# Fitting a nanobody to a tRNA methyltransferase

How does a binder cover a surface where aromatic rings, charged side chains and polar backbone sit side by side? Burying a ring is usually favorable, but burying a polar group strips away water that something must replace. That is the problem at this site on a gammaproteobacterial tRNA (uracil-5)-methyltransferase. All structures and binding outcomes here are computed rather than measured.

The target sequence: MMAPFSDLVPEVFRSPVSHYRMRAEFRIWHDGDDLYHIIFDQQTKSRIRVDSFPAASELINQLMTAMIAGVRNNPVLRHKLFQIDYLTTLSNQAVVSLLYHKKLDDEWRQEAEALRDALRAQNLNVHLIGRATKTKIELDQDYIDERLPVAGKEMIYRQVENSFTQPNAAMNIQMLEWALDVTKGSKGDLLELYCGNGNFSLALARNFDRVLATEIAKAVGCCCAIQHRS

The starting nanobody: QVQLVESGGGLVQAGGSLRLSCAASGSTDDIVEMGWYRQAPGKQRELVAAINVLGNTEYGDFVKGRFTISRGNAKNTVYLQMNSLSVEDTAVYYCAAFSFLEDGELQLYWGQGTQVTVSS

Folding the sequences together gives this model.
């Protein structure tokens, strides 16, 4: 019983049943000529092949199929590939990172560009990144912009590859709308610590006179500085 | 063939800290990821933390910022710094490594485990 809070009743917010994760990371397993995504099943303590992942966004599931189709029979793109990371938005943009235990060279870049172009020809709006030891190759860019409808307004947040983000966009919208509601009528200045990509600060700016947000991760901090204009 | 040896487990009071170490030996040049898993009696083995050859880290949801995985430089050694321990953290902690074999296949290796016991 929450008696100290003047009969306040906690609000309960529910996630969509499936496709709620906007990012996912999968190990890549090599089995002879075959190539596929896996997860580690804690219950059986074994690797489980996954060709689709219902908790991940529909775009991630489409990309899982298309990426394997483009990589499995490509000796340059599959060699020493051990992980693929997917980051998607509700606006159907994606950044996909391929992680390798080898040096990435011009041949890799040429094959990756061909893959990107083939994916875009299938209307998959992707930006591909190759990662290896001390190496990051961006074919285009390492970010996408998330567009969230929050309390009747479209909020735009830059999602940078390999940065912290809320993986459930639907729950993120609900958390922002709750925060806007409970701070309605506020004034003065807002300070947000560990702001991430500026998610709360940008949404809550309408309820405060000025906003200062901080983040310690270099990439995320840069995004916060860009997004914190009041 | 990769061998993994854990150390640093033991008994600690709630709120305390421990640091686990895992040293890999043998054919270590093709290890692409090392990490820590834990298993309490009657429960599933679950991811605690992992770090890949690129320095990217992953943590189990229950970690909530309390633990940090890191790598030693010239040694194939990973560390798990565990802070703010609670009785729910009591488990056997296993080191794991993913490594490429010569034929391009991946292999998962496990250590024998080290006991961590948190007293109330």
């Amino acid at each position: 019983m929450m008696a100290p809070f003047s009969d306040l009743v906690p609000e309960v917010f529910r996630s969509p049943v499936s496709h709620y994760r906007m990012r996912a990371e999968f190990r890549i397993w090599h089995d002879g000529d075959d190539l596929y995504h896996i997860i580690f099943d804690q219950q059986t303590k074994s690797r489980i092949r996954v060709d689709s992942f219902p908790a991940a966004s529909e775009l991630i599931n489409q990309l899982m199929t298309a990426m394997i189709a483009g990589v499995r029979n490509n000796p340059v793109l599959r060699h020493k590939l051990f992980q693929i990371d997917y980051l998607t938005t509700l606006s159907n943009q994606a950044v996909v990172s391929l992680l390798y235990h080898k040096k990435l060279d011009d041949e890799w870049r040429q094959e990756a560009e061909a893959l990107r172009d083939a994916l875009r020809a299938q209307n998959l709006n992707v930006h591909l990144i190759g990662r290896a030891t001390k190496t990051k190759i961006e074919l285009d860019q390492d970010y996408i912009d998330e567009r969230l409808p929050v309390a009747g307004k479209e909020m735009i947040y830059r999602q940078v590859e390999n940065s912290f983000t809320q993986p459930n966009a639907a729950m993120n919208i609900q958390m922002l709308e709750w925060a806007l509601d409970v701070t309605k009528g506020s004034k003065g200045d807002l300070l947000e610590l560990y702001c991430g990509n500026g998610n709360f600060s940008l949404a809550l700016a309408r309820n405060f006179d000025r906003v200062l947000a901080t983040e310690i991760a270099k990439a995320v901090g840069c995004c916060c500085a860009i997004q914190h204009r009041s | 063939q990769v061998q993994l040896v854990e150390s640093g487990g033991g008994l600690v009071q709630a709120g305390g800290s421990l640091r686990l170490s895992c040293a890999a030996s043998g054919s270590t040049d093709d290890i692409v990821e090392m990490g820590w898993y834990r298993q309490a009696p009657g429960k599933q083995r679950e991811l605690v933390a992992a770090i890949n050859v690129l320095g990217n880290t992953e943590y189990g949801d229950f970690v909530k910022g309390r633990f940090t995985i890191s790598r030693g430089n010239a040694k194939n050694t990973v560390y798990l710094q565990m802070n703010s321990l609670s009785v729910e953290d009591t488990a056997v902690y296993y080191c794991a490594a993913f490594s490429f074999l010569e034929d391009g296949e991946l292999q998962l290796y496990w250590g024998q485990g080290t006991q961590v016991t948190v007293s109330s």

The nanobody is numbered sequentially, not by an antibody scheme. Each design makes one edit to the parent, the best design so far.

## CDR2 and CDR1 around the target's F82

Should we expect L54R to leave binding intact, or change it? It changes the prediction greatly, for the worse. In the parent, L54 of CDR2 rests against the target's F82, L99, R131 and A132, whereas the arginine design has no reliable pose. A plausible reading is that a long, positive side chain suits neither the hydrophobic patch nor the charge of target R131.

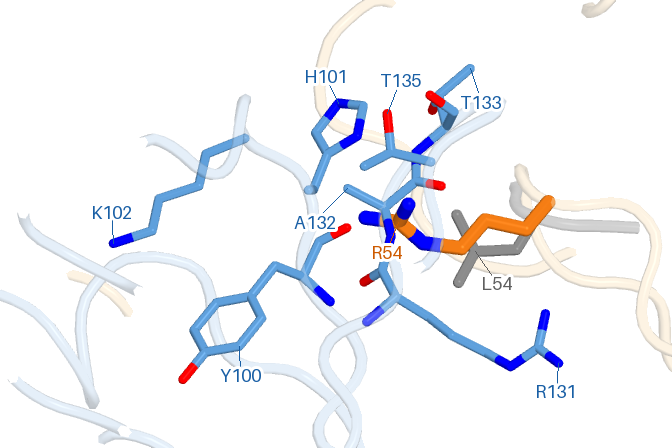
L54R laid onto the parent's pose, with the old side chain gray, the new one orange and target residues, including R131 and A132, blue. Throughout, dashed lines are the polar contacts of just the one model drawn; the description keeps to bonds found in a majority of the models.

We need a binder at least as good as the parent, so does V32W clear that bar? No, it is predicted to fall far short. The valine, in CDR1, touches the target's F82 and H101. With tryptophan the complex cannot be modelled confidently, so we can only infer that the fused rings are too bulky for this spot.

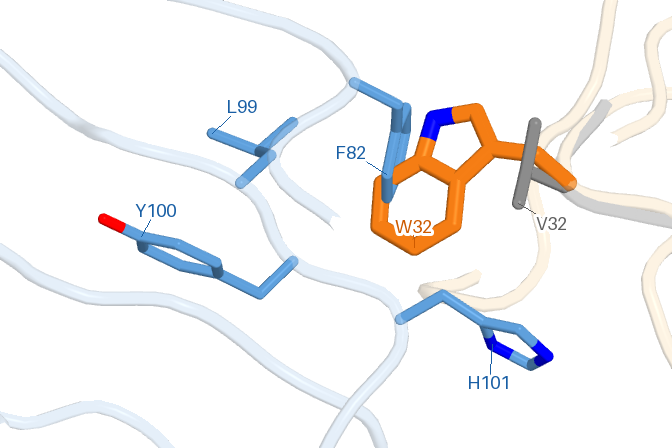
V32W laid onto the parent's pose, beside target F82, L99, Y100 and H101.

If we introduce I31A, does binding go down? No, predicted binding holds about steady, and the parent stays. This CDR1 residue only grazes the target's H101 as either isoleucine or alanine, so trimming it probably sacrifices little. Some contacts shift elsewhere, including a lost hydrogen bond from binder N56 to target N162, with no clear net effect.

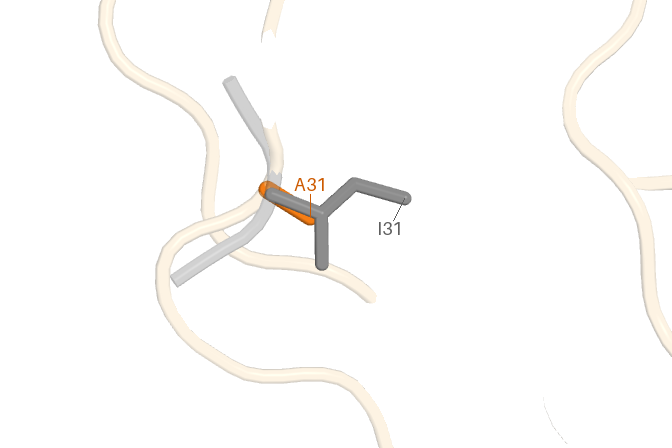
I31A, with no target residue close enough to be drawn.

## Along the target strand from R27

Is L106Q better, worse or the same as the parent? It is predicted to be better, and becomes the new parent. Leucine at this CDR3 position simply leans on the target's W29. Glutamine keeps that contact and adds hydrogen bonds to the backbone of target I28 and H30. Its amide both donates and accepts hydrogen bonds, which likely makes it a good match for a strand's exposed NH and carbonyl groups.

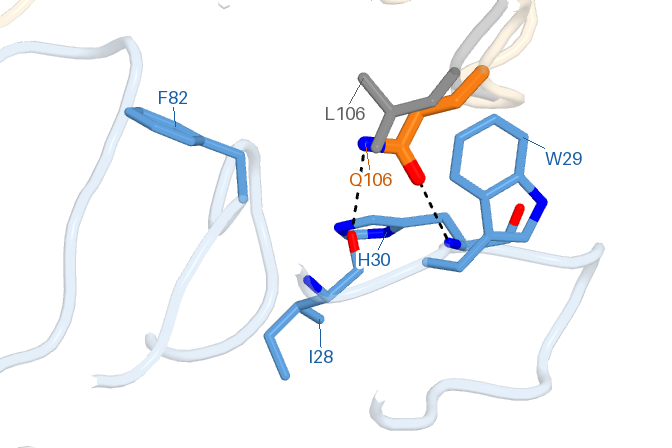
L106Q with target I28, W29, H30 and F82.

Would N52L help or hurt the interaction? It hurts, by the prediction. The CDR2 asparagine sits against the target's F82, and leucine reaches target R27 as well. The framework also shifts, with binder Q44 leaving target Q42 and Q43, and binder E46 forming a salt bridge with target K45. Added contact need not be useful: a greasy side chain may be a poor neighbor for the charged R27.

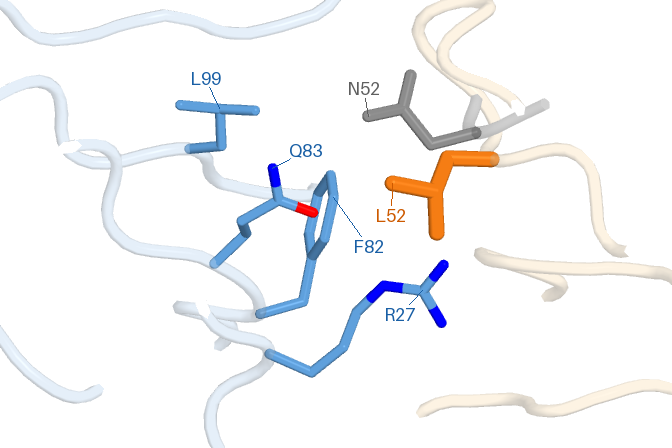
N52L with target R27, F82, Q83 and L99.

Does E58D leave binding intact, or change it? Predicted binding is essentially intact, and the edit is not carried forward. Glutamate in CDR2 forms a salt bridge with the target's R27, while aspartate, one carbon shorter, hardly reaches it. That bridge seems dispensable, perhaps because binder E33 also pairs with the same arginine.

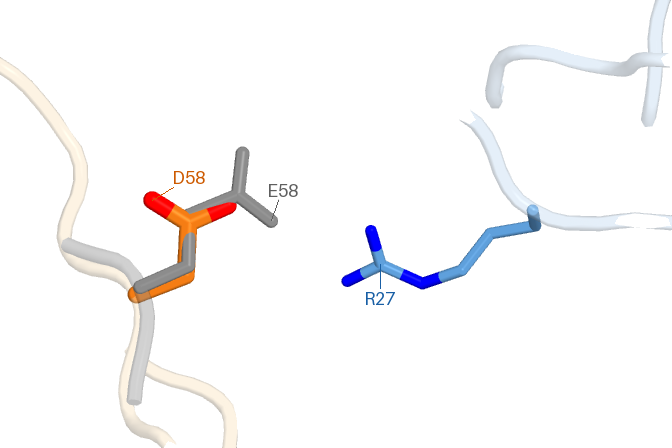
E58D beside target R27.

Does E105N at least match the parent? Yes, it surpasses it in predicted binding and takes over as parent. The CDR3 glutamate hydrogen-bonds to the backbone of the target's G32, but also presses against target D31, another negative charge. Asparagine keeps the hydrogen bond without the like-charge contact, and binder L54 picks up a contact with target T133. Relief of repulsion is the likeliest source of the gain.

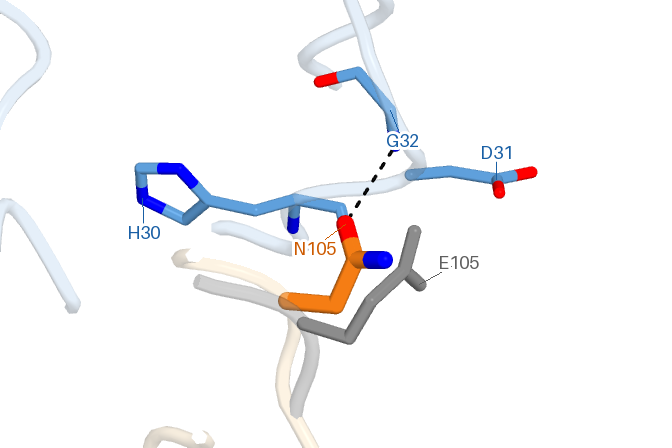
E105N with target H30, D31 and G32.

## Where CDR3 and CDR1 meet the target's rings

If we make F100Y, does binding go down? Yes, predicted binding drops sharply. The CDR3 phenylalanine nestles among the target's H30, K80 and F82, and tyrosine retains only H30. Binder N105 and Q106 also lose their hydrogen bonds to target G32 and I28, respectively, and a new salt bridge from binder E102 to target K80 does not compensate. Tyrosine adds just a hydroxyl, but accommodating it appears to unsettle the loop.

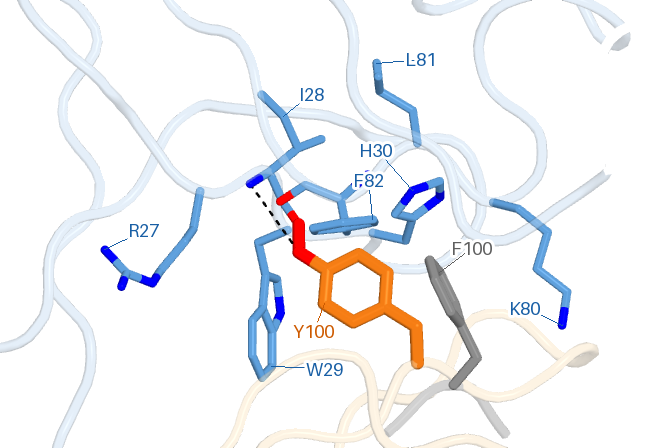
F100Y among target residues including H30, K80 and F82.

Is V32Y better, worse or no different? Its predicted binding is better, so it becomes the parent. Tyrosine touches the same target residues as valine, F82 and H101, but its neighbors change. The backbone of binder I31 now hydrogen-bonds to target H101, and binder F100 meets that histidine too, while contacts with target K45 and T133 lapse. Given the tryptophan result, a single ring may fill this space more fully than valine without overcrowding it.

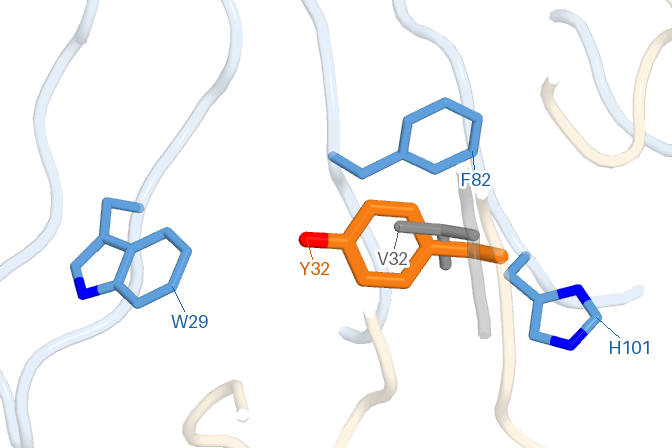
V32Y with target W29, F82 and H101.

Would Y32K help or hurt? It is predicted to hurt badly. The ring that lies against the target's F82 and H101 is gone, and no trustworthy pose emerges. Lysine has length but no flat face, and it would probably bring a positive charge into a partly buried spot near target K80.

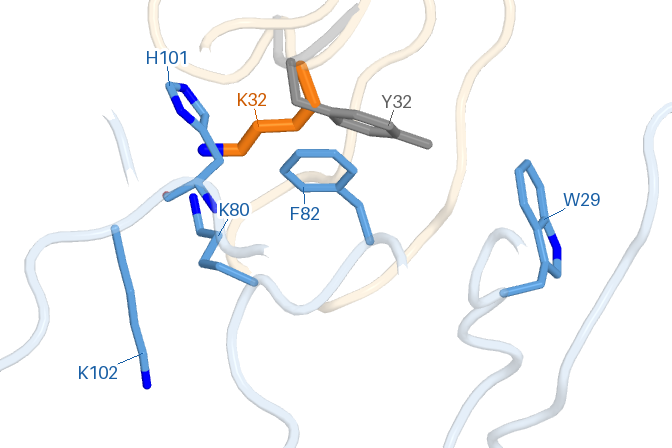
Y32K laid onto the parent's pose, near target K80, F82, H101 and K102.

## The target's strand backbone and the F82–H101 surface

Should we expect Q106E to preserve binding, or change it? It changes predicted binding for the worse. Glutamate still touches the target's W29 and hydrogen-bonds to the backbone of target H30, but the bond to target I28 disappears. Although nearly the same shape as glutamine, charged glutamate cannot donate a hydrogen bond, which suggests that the amide's NH2 matters here.

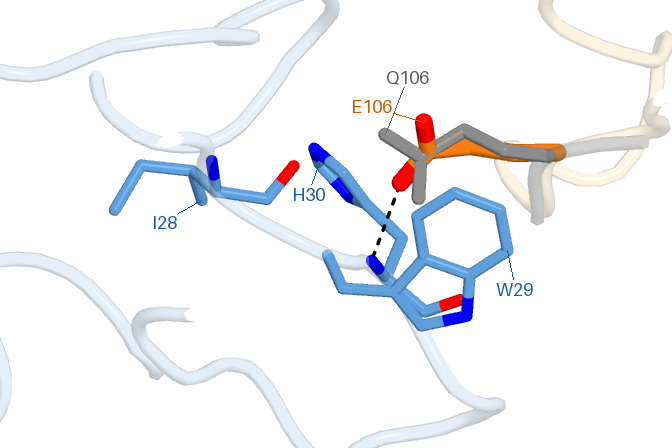
Q106E with target I28, W29 and H30.

Is V53I at least as good as the parent? Yes, it roughly matches it in the prediction, though it does not replace it. Both side chains at this CDR2 position lie against the target's F82 and H101. There seems to be room for the extra carbon, but it finds no new partner.

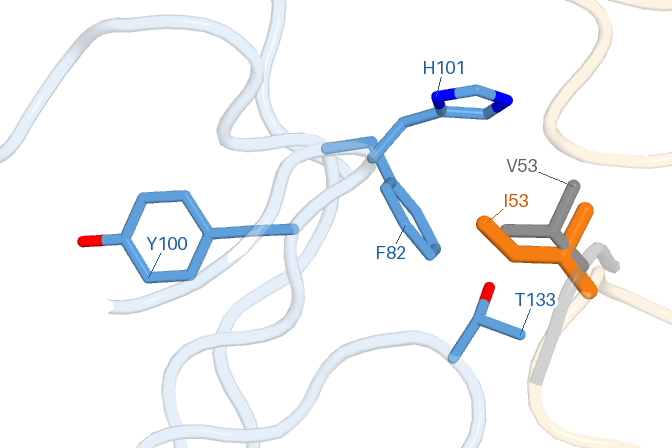
V53I with target F82, Y100, H101 and T133.

If we introduce N52W, does binding fall? Yes, it is expected to drop. Like leucine, tryptophan keeps asparagine's contact with the target's F82 and extends to target R27. Both larger, more hydrophobic replacements fare worse, suggesting that this position suits something small and polar.

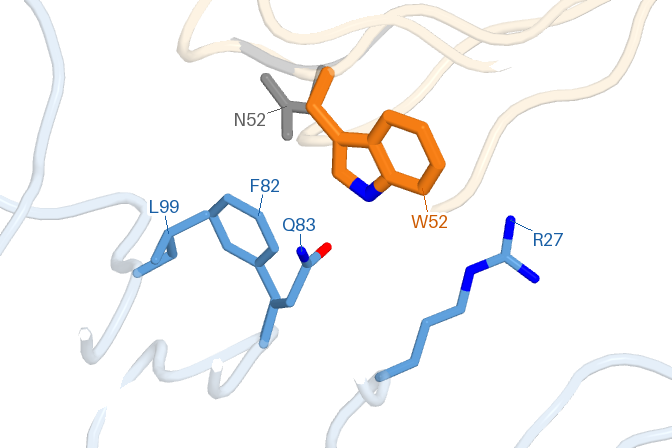
N52W with target R27, F82, Q83 and L99.

Does Q106L come out better, worse or the same? Worse, in predicted binding. Restoring the starting leucine preserves contact with the target's W29 and H30, but removes the hydrogen bonds to the backbone of target I28 and H30. Binder F98 also loses touch with target F40. This mirrors the earlier L106Q result and indicates that glutamine's advantage persists with binder Y32 and N105 in place.

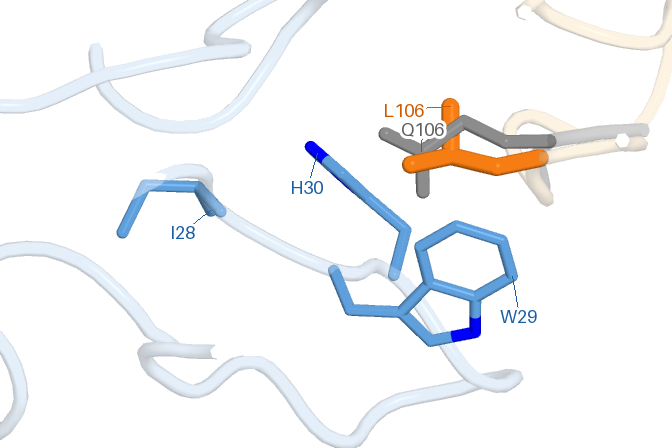
Q106L with target I28, W29 and H30.

Would D29N help or hurt the interaction? Neither, really, in the prediction, and the parent is kept. This CDR1 residue hydrogen-bonds to the target's H101 through its own backbone, which asparagine does just as aspartate does. That probably explains why the charge matters little. Binder R45 regains contact with target K45, to no evident benefit.

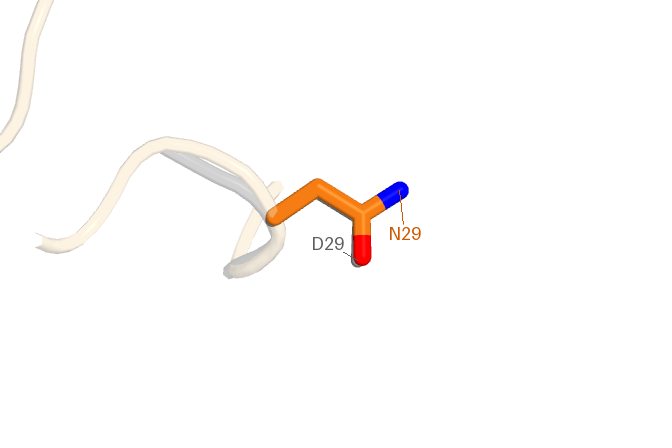
D29N, with no target residue near enough to be drawn.

Does Q106W leave binding intact, or alter it? Predicted binding becomes far worse. Glutamine fits against the target's W29 and H30 while bonding to the strand's backbone, and the tryptophan design cannot be placed with confidence. The large indole presumably crowds the strand, and it cannot reproduce the amide's pairing of donor and acceptor.

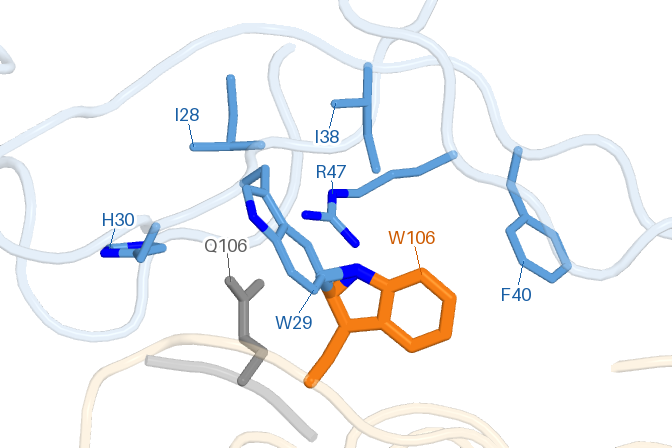
Q106W laid onto the parent's pose, near target I28, W29, H30 and F40.

## The whole interface

The best design of the series carries V32Y, E105N and L106Q. Its predicted binding is far better than that of the start, and its interface is modelled with confidence.

Its sequence: QVQLVESGGGLVQAGGSLRLSCAASGSTDDIYEMGWYRQAPGKQRELVAAINVLGNTEYGDFVKGRFTISRGNAKNTVYLQMNSLSVEDTAVYYCAAFSFLEDGNQQLYWGQGTQVTVSS

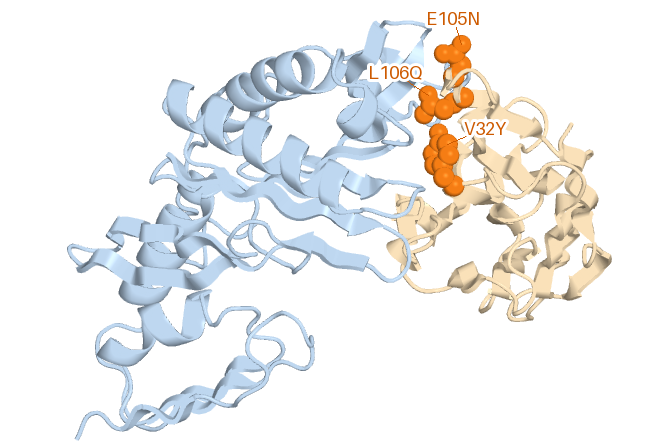
The final complex, with the target pale blue, the binder pale orange and the side chains changed by V32Y, E105N and L106Q as orange spheres.

The predictions favor a binder that surrounds the target's F82 and H101 with well-sized, uncharged side chains: tyrosine at binder position 32, valine or isoleucine at 53, leucine at 54 and phenylalanine at 100, with a small, polar asparagine at 52. Along the target's backbone from I28 to G32 they favor neutral amides, with glutamine at binder position 106 to donate and accept hydrogen bonds, and asparagine at 105 to avoid repelling target D31. Binder positions 29, 31 and 58 tolerate the edits tried.

In the binder, the predictions disfavor positive charge at 32 or 54, negative charge at 105 or 106, tryptophan at 32, 52 or 106, leucine in place of the amide at 52 or 106, and even an added hydroxyl on the ring at 100.